The starting design is a 94-residue helical minibinder that lays its second and fourth helices against a largely helical site on a DUF6455 domain-containing protein from Paracoccaceae.

Target: MIGYVEAPMAWGLTRGMARVLDVNLTDAVVDGWMSREELAELVDRCQACDRAGDCVPWLGKTARAEALPAFCKNKSALEALRAV

Starting design: HKLKKHKSSEEFLEEALEIVADIAEEYENESEIDIFLKIMNILIEELLEMDDAEIIAKIAKKIAEEISPDYGIAFLKMFLDDEDFEKYIKIIKN

Predicted structure:
Amino acid sequence: MIGYVEAPMAWGLTRGMARVLDVNLTDAVVDGWMSREELAELVDRCQACDRAGDCVPWLGKTARAEALPAFCKNKSALEALRAV
Amino acid sequence: HKLKKHKSSEEFLEEALEIVADIAEEYENESEIDIFLKIMNILIEELLEMDDAEIIAKIAKKIAEEISPDYGIAFLKMFLDDEDFEKYIKIIKN
């Protein structure tokens, strides 16, 4: 896994944001809700993002949420994966 | 600051805790996120290779102590699966 992830920090942030939405990214891929290419797009958007200074403390403060903050470039994609 | 190439989890943990403390002290006038990113740049490769929940939790506790609890909790969310997160979150918020 690590050898294939060019942006392990961005992966951690993406996974953390999904966790707050109660979304498991690995399960989403395994269950067929998301392709590996779609997962890579989430990570790429996070890697291009310069808002870690807003993202990291928000992750620390927020146990669960139904929505991500507006600054997150992955807001729409991750919210779409939430189970109803 | 450089991480020695260690193979044991105990050796990695000991050095990682020193790095967190040293970076937080040396760069105390920098923003919290800049300190956090400096630490991550040093540790992240070995951290992911070790993939040990107890080690991750102990480093998170040190990050919470040296930077802030929010950064320690975020670290846990980034690197632990849900089961281990629930097990270890108490170490920070005790």

The binder's second helix covers the target's Pro8 and Met9 and the patch around Val56. Its fourth helix runs along target residues 56 to 62 and, with the following loop, reaches Arg15 and Arg19. All structures and binding effects here come from computation, not experiment.

## Ile73Arg

The binder's Ile73 rests against the target's Gly60. With arginine there, the mutant scores above the starting design. Arg73 keeps that contact and hydrogen-bonds to the Gly60 backbone, which isoleucine's side chain cannot do. That probably outweighs the loss of the salt bridge between binder Asp70 and target Lys61. The change is kept.

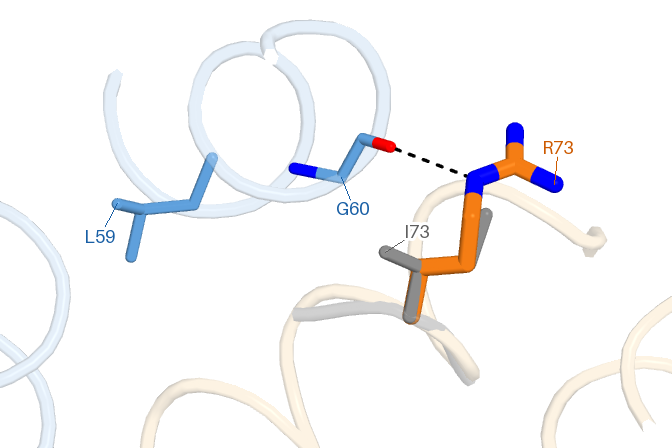
Ile73Arg beside target Leu59 and Gly60, with the old side chain gray, the new one orange and target residues blue. Dashes in these pictures mark polar contacts in a single prediction; some don't hold up in repeat predictions, and the text doesn't count them.

## Asp70Tyr and Lys77Ser

Asp70 lies against the target's Gly60 and Lys61, while Lys77 contacts its Arg19 and hydrogen-bonds to the backbone of Leu59 and Thr62. This pair ranks lower than the best design so far. Tyr70 touches only Lys61, and Ser77 bonds only to Arg19. Serine may be too short to bridge the site, though either change could be responsible.

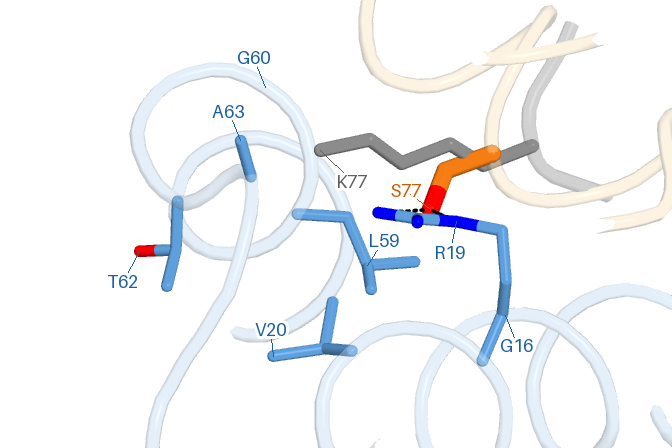
Lys77Ser with target Arg19, Leu59 and Thr62.

## Leu48Tyr, Lys77Gln and Met78Glu

Alongside Lys77, this mutant replaces Leu48, which touches the target's Pro8, and Met78, which sits on its Met9, Gly12 and Leu13. It is expected to be a much weaker binder. Tyr48 gains contacts, including the target's Tyr4 and Trp11, but Gln77 loses the bond to Leu59, and Glu78 leaves Met9 and Leu13. A charge on that greasy patch is a plausible cost, although it is not tested alone.

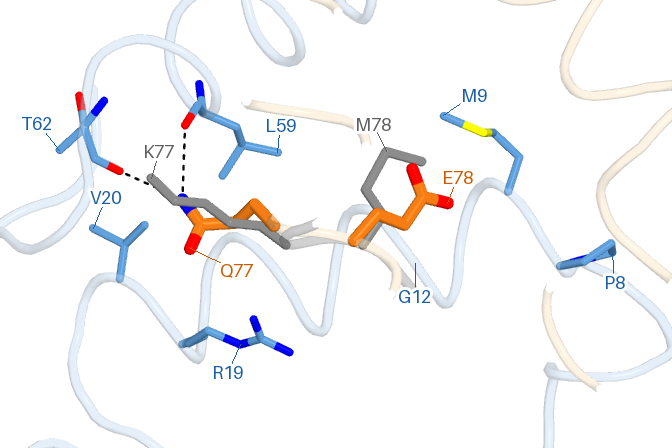
Lys77Gln and Met78Glu near target Met9, Gly12, Arg19 and Thr62.

## Leu37Lys, Asp70Asn and Lys77Arg

Leu37 grazes the target's Met9, Asp70 meets Gly60 and Lys61, and Lys77 links Arg19 to Leu59 and Thr62. Replacing all three leaves the score about level. Lys37 leans on Met9, Asn70 keeps the aspartate's contacts, and Arg77 bonds to the backbone of Thr62 and Ala63. Gains and losses may cancel, and none of these changes is kept.

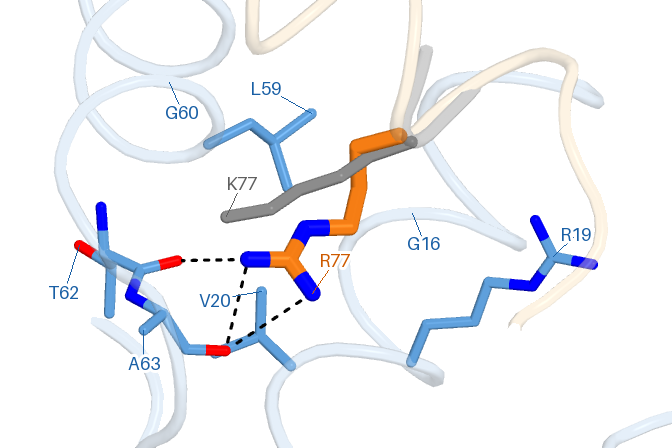
Lys77Arg among target Gly16, Arg19, Val20, Thr62 and Ala63.

## Asp70Arg

Here Asp70, next to the target's Gly60 and Lys61, is changed alone. The result is inferior by the score. Arg70 extends to the target's Pro57, but it also brings a positive charge close to Lys61 and the binder's own Arg73, which loses its packing on Gly60. Bulk and charge may both hurt, since the small, neutral asparagine seems tolerated.

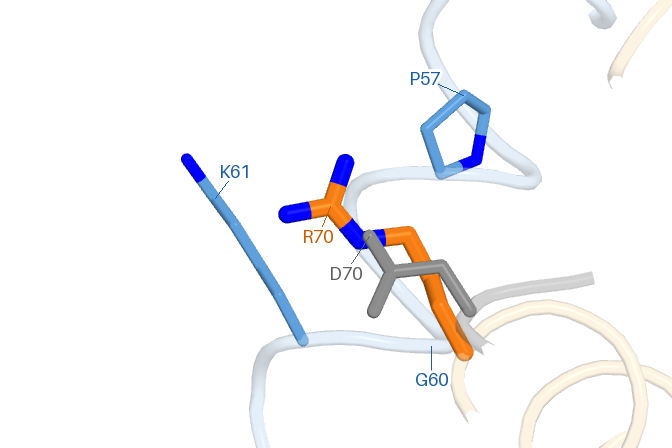
Asp70Arg with target Pro57, Gly60 and Lys61.

## Ala74Leu

Ala74 points at the target's Val56 and Leu59. Leucine is expected to reduce affinity sharply. It touches the same residues, while the binder's Arg73 loses its hydrogen bond and Tyr71 leaves target Pro57. The space probably fits little more than a methyl group, so even a hydrophobic replacement disturbs the helix's seating.

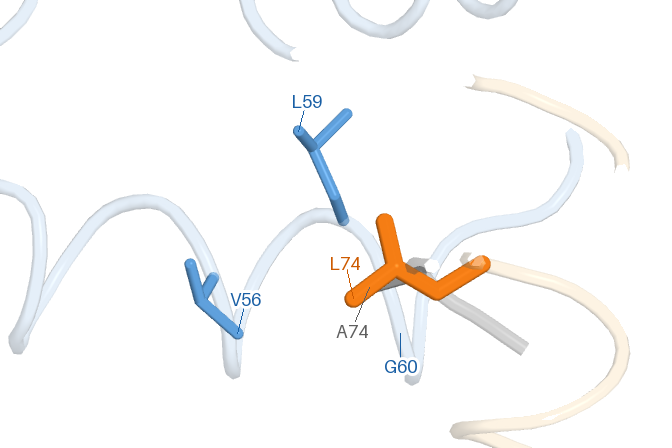
Ala74Leu facing target Val56, Leu59 and Gly60.

## Met78Gln

Met78 covers the target's Met9, Gly12 and Leu13. The glutamine mutant scores below the best design so far. Gln78 keeps Gly12 and Leu13 but loses Met9. The side chains are similar in length, so the likely problem is a polar amide on a nonpolar surface, consistent with the glutamate result.

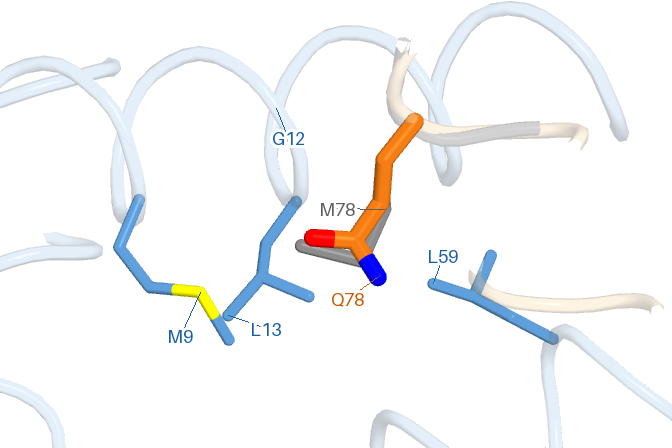
Met78Gln against target Met9, Gly12 and Leu13.

## Lys77Asn and Asp81Gln

Lys77 spans the target's Arg19, Leu59 and Thr62, and Asp81 only brushes its Arg15 and Arg19. Together, these changes are expected to enhance affinity. Asn77 hydrogen-bonds to Arg19, retains the backbone bonds to Leu59 and Thr62, and packs on Leu59. Gln81 remains peripheral, and the Asp70 salt bridge to target Lys61 returns. A compact amide may bridge the site well without putting a positive charge beside Arg19, but the credit cannot be divided. Both changes carry forward.

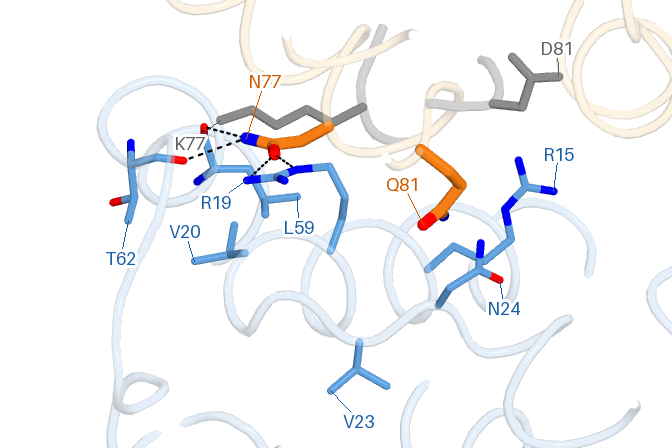
Lys77Asn and Asp81Gln with target Arg15, Arg19, Asn24, Leu59 and Thr62.

## Tyr71Phe and Asp82Asn

Tyr71 sits on the target's Val56, while Asp82 hydrogen-bonds to its Asn24 and lies near the like-charged Asp27. The mutant ranks about even with the best design so far. Phe71 still meets Val56, suggesting the hydroxyl matters little. Asn82 removes the charge and bonds instead to the target's Arg19 and Asp22, apparently an even trade. Neither is kept.

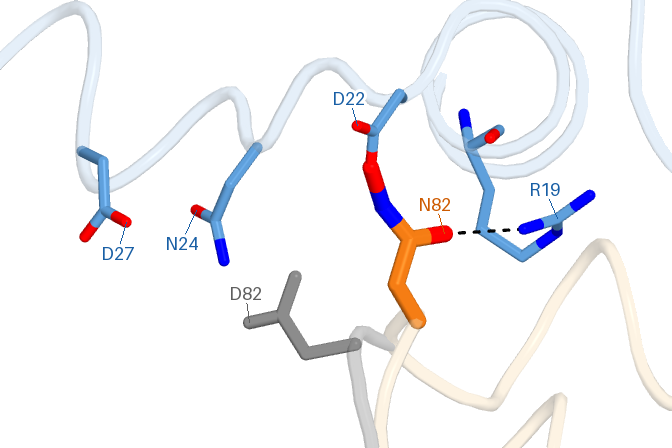
Asp82Asn among target Arg19, Asp22, Asn24 and Asp27.

## His1Arg, Leu48Phe and Phe79Met

His1 has no lasting target contact, Leu48 now rests on the target's Tyr4, Pro8 and Trp11, and Phe79 skims its Arg15. This combination is superior by the score. Phe48 packs on Tyr4, Trp11, Gly12 and Arg15, Met79 makes a backbone hydrogen bond to Arg15, and Arg1 stays clear of the interface. The ring's broader coverage is a plausible reason, though it is not isolated, and tyrosine there did not rescue its own combination. All three changes are kept.

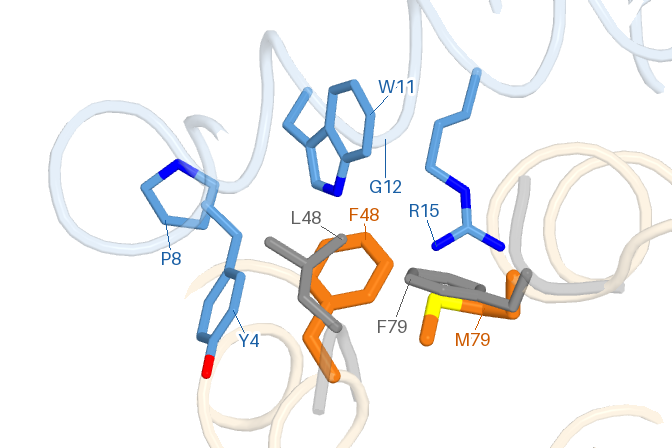
Leu48Phe and Phe79Met near target Tyr4, Trp11, Gly12 and Arg15.

## Ile33Ser, Phe48Ile and Phe85Asn

Ile33 touches the target's Gly53 and Val56, Phe48 covers the patch around its Trp11, and Phe85 lies on its Arg19 and Ala63. The mutant ranks far lower. Ser33 loses Val56, Ile48 reaches only Tyr4 and Pro8, and Asn85 loses Ala63. Shedding hydrophobic contact at several separate places probably adds up.

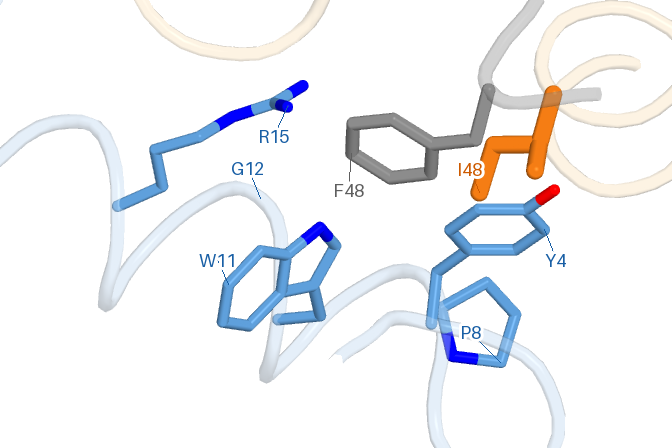
Phe48Ile with target Tyr4, Pro8, Trp11, Gly12 and Arg15.

## Asn41Glu and Ala74Glu

Asn41 makes only glancing contact with the target's Met9, whereas Ala74 is tucked against its Val56 and Leu59. With both changed, the design scores far below the best so far. Glu41 has no persistent contact, and Glu74 presses a larger, charged group onto the same nonpolar residues. Binder Asn77 also loses its bond to the Leu59 backbone. Given the leucine result, position 74 is the likelier cause.

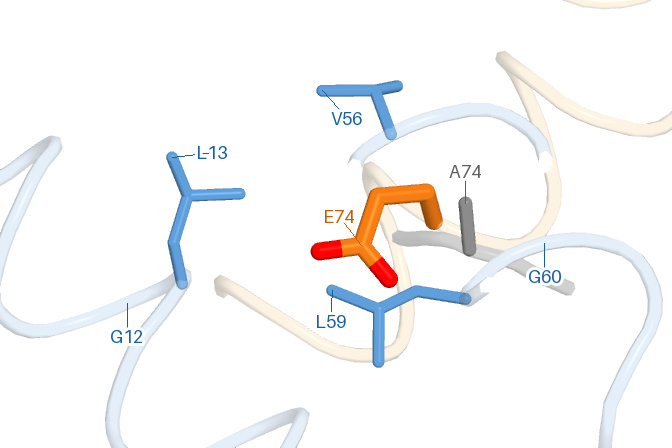
Ala74Glu facing target Val56 and Leu59.

## Asp82Glu

Asp82, bonded to the target's Asn24, is lengthened by one carbon. The mutant is expected to be a weaker binder. Glu82 forms a salt bridge with the target's Arg19, but the Asn24 hydrogen bond goes, as does the bond from binder Asn77 to Arg19. The new bridge may compete with a more useful interaction.

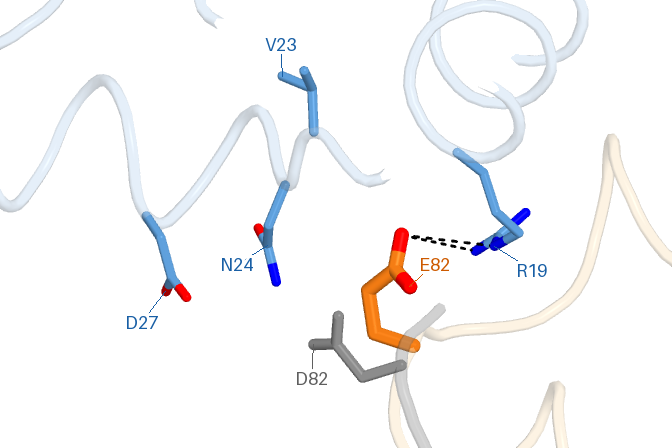
Asp82Glu with target Arg19, Asn24 and Asp27.

## Phe48Met, Glu49Ala and Asp82Glu

Phe48 spans the target's Tyr4, Trp11, Gly12 and Arg15, Glu49 just reaches its Tyr4, and Asp82 bonds to its Asn24. This set is inferior by the score. Met48 trades Gly12 and Arg15 for Pro8, Ala49 remains marginal, and Glu82 again pairs with Arg19. Because Asp82Glu is unfavorable alone, little can be concluded about the other changes.

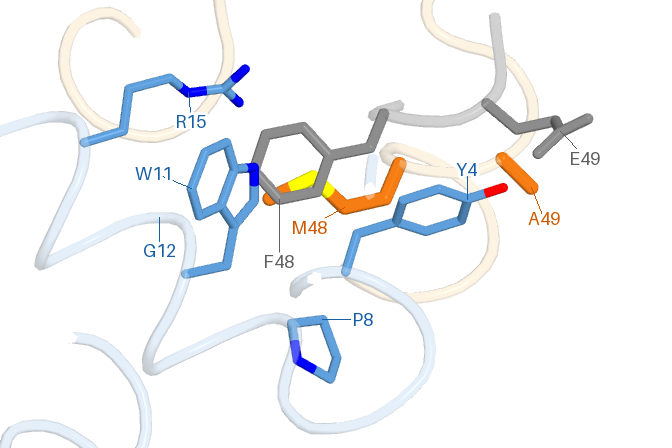
Phe48Met and Glu49Ala near target Tyr4, Pro8 and Trp11.

## Leu80Ala

Leu80, in the loop after the fourth helix, has only light contact with the target's Arg15 and Arg19. Trimming it is expected to reduce affinity greatly. Ala80 makes a backbone hydrogen bond to Arg19, while binder Phe48 and Arg73 lose some packing. Its own contacts do not explain so large a drop, so leucine may support the binder's shape.

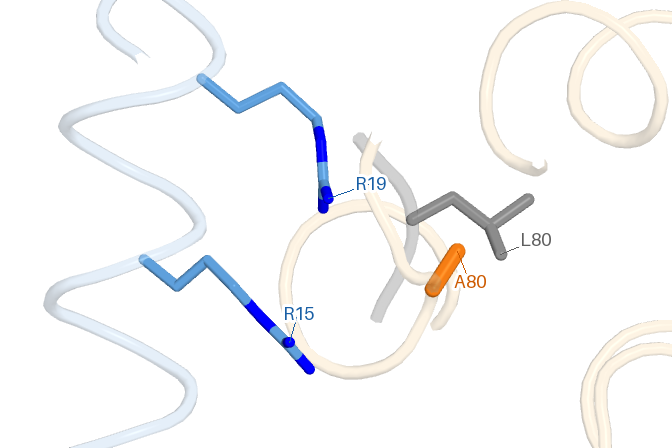
Leu80Ala beside target Arg15 and Arg19.

## Ile33Tyr

Ile33 lies on the target's Gly53 and Val56. Tyrosine leaves the score essentially unchanged and is not kept. It holds both contacts and adds the target's Ala52, so this position seems to have room for a ring without benefiting from one.

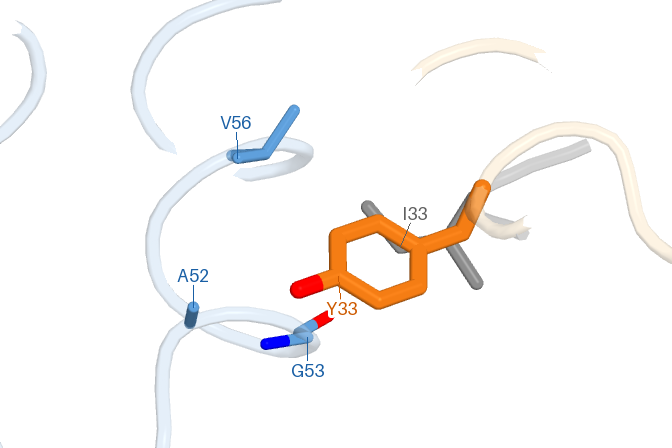
Ile33Tyr over target Ala52, Gly53 and Val56.

## What the predictions favor

The best design overall carries His1Arg, Leu48Phe, Ile73Arg, Lys77Asn, Phe79Met and Asp81Gln. It ranks far higher than the start, and its interface is predicted with confidence.

Final design: RKLKKHKSSEEFLEEALEIVADIAEEYENESEIDIFLKIMNILIEELFEMDDAEIIAKIAKKIAEEISPDYGRAFLNMMLQDEDFEKYIKIIKN

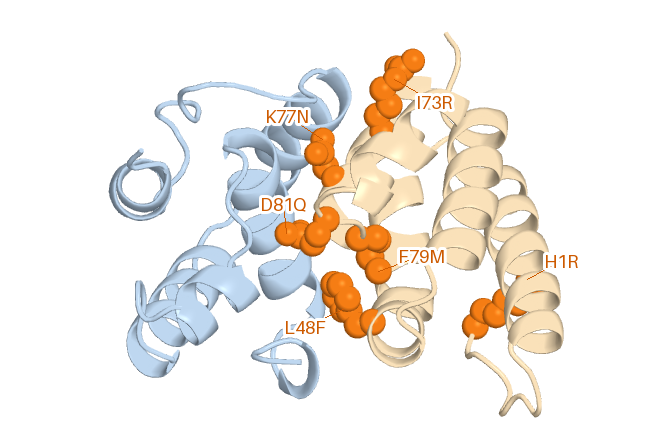
The whole final complex, with the target pale blue, the binder pale orange and side chains that differ from the start as orange spheres.

The predictions favor a close-fitting hydrophobic center. Binder Leu37, Met40 and Ile44 cover the target's Met9, and Ile33, Phe36 and Tyr71 surround its Val56. Position 74 does best with tiny alanine, and position 78 with nonpolar methionine. Phenylalanine at 48 appears to suit the target's Tyr4 and Trp11 patch, and Leu80 is worth keeping despite its light contact.

Around that center, they favor well-placed polar groups: Arg73 by the target's Gly60 backbone, Asn77 linking its Arg19 to Leu59 and Thr62, and short side chains at 70 and 82. They disfavor bulk at 74, polar residues at 78, arginine at 70, glutamate at 82, and stripping hydrophobic contact from 33, 48 and 85 together.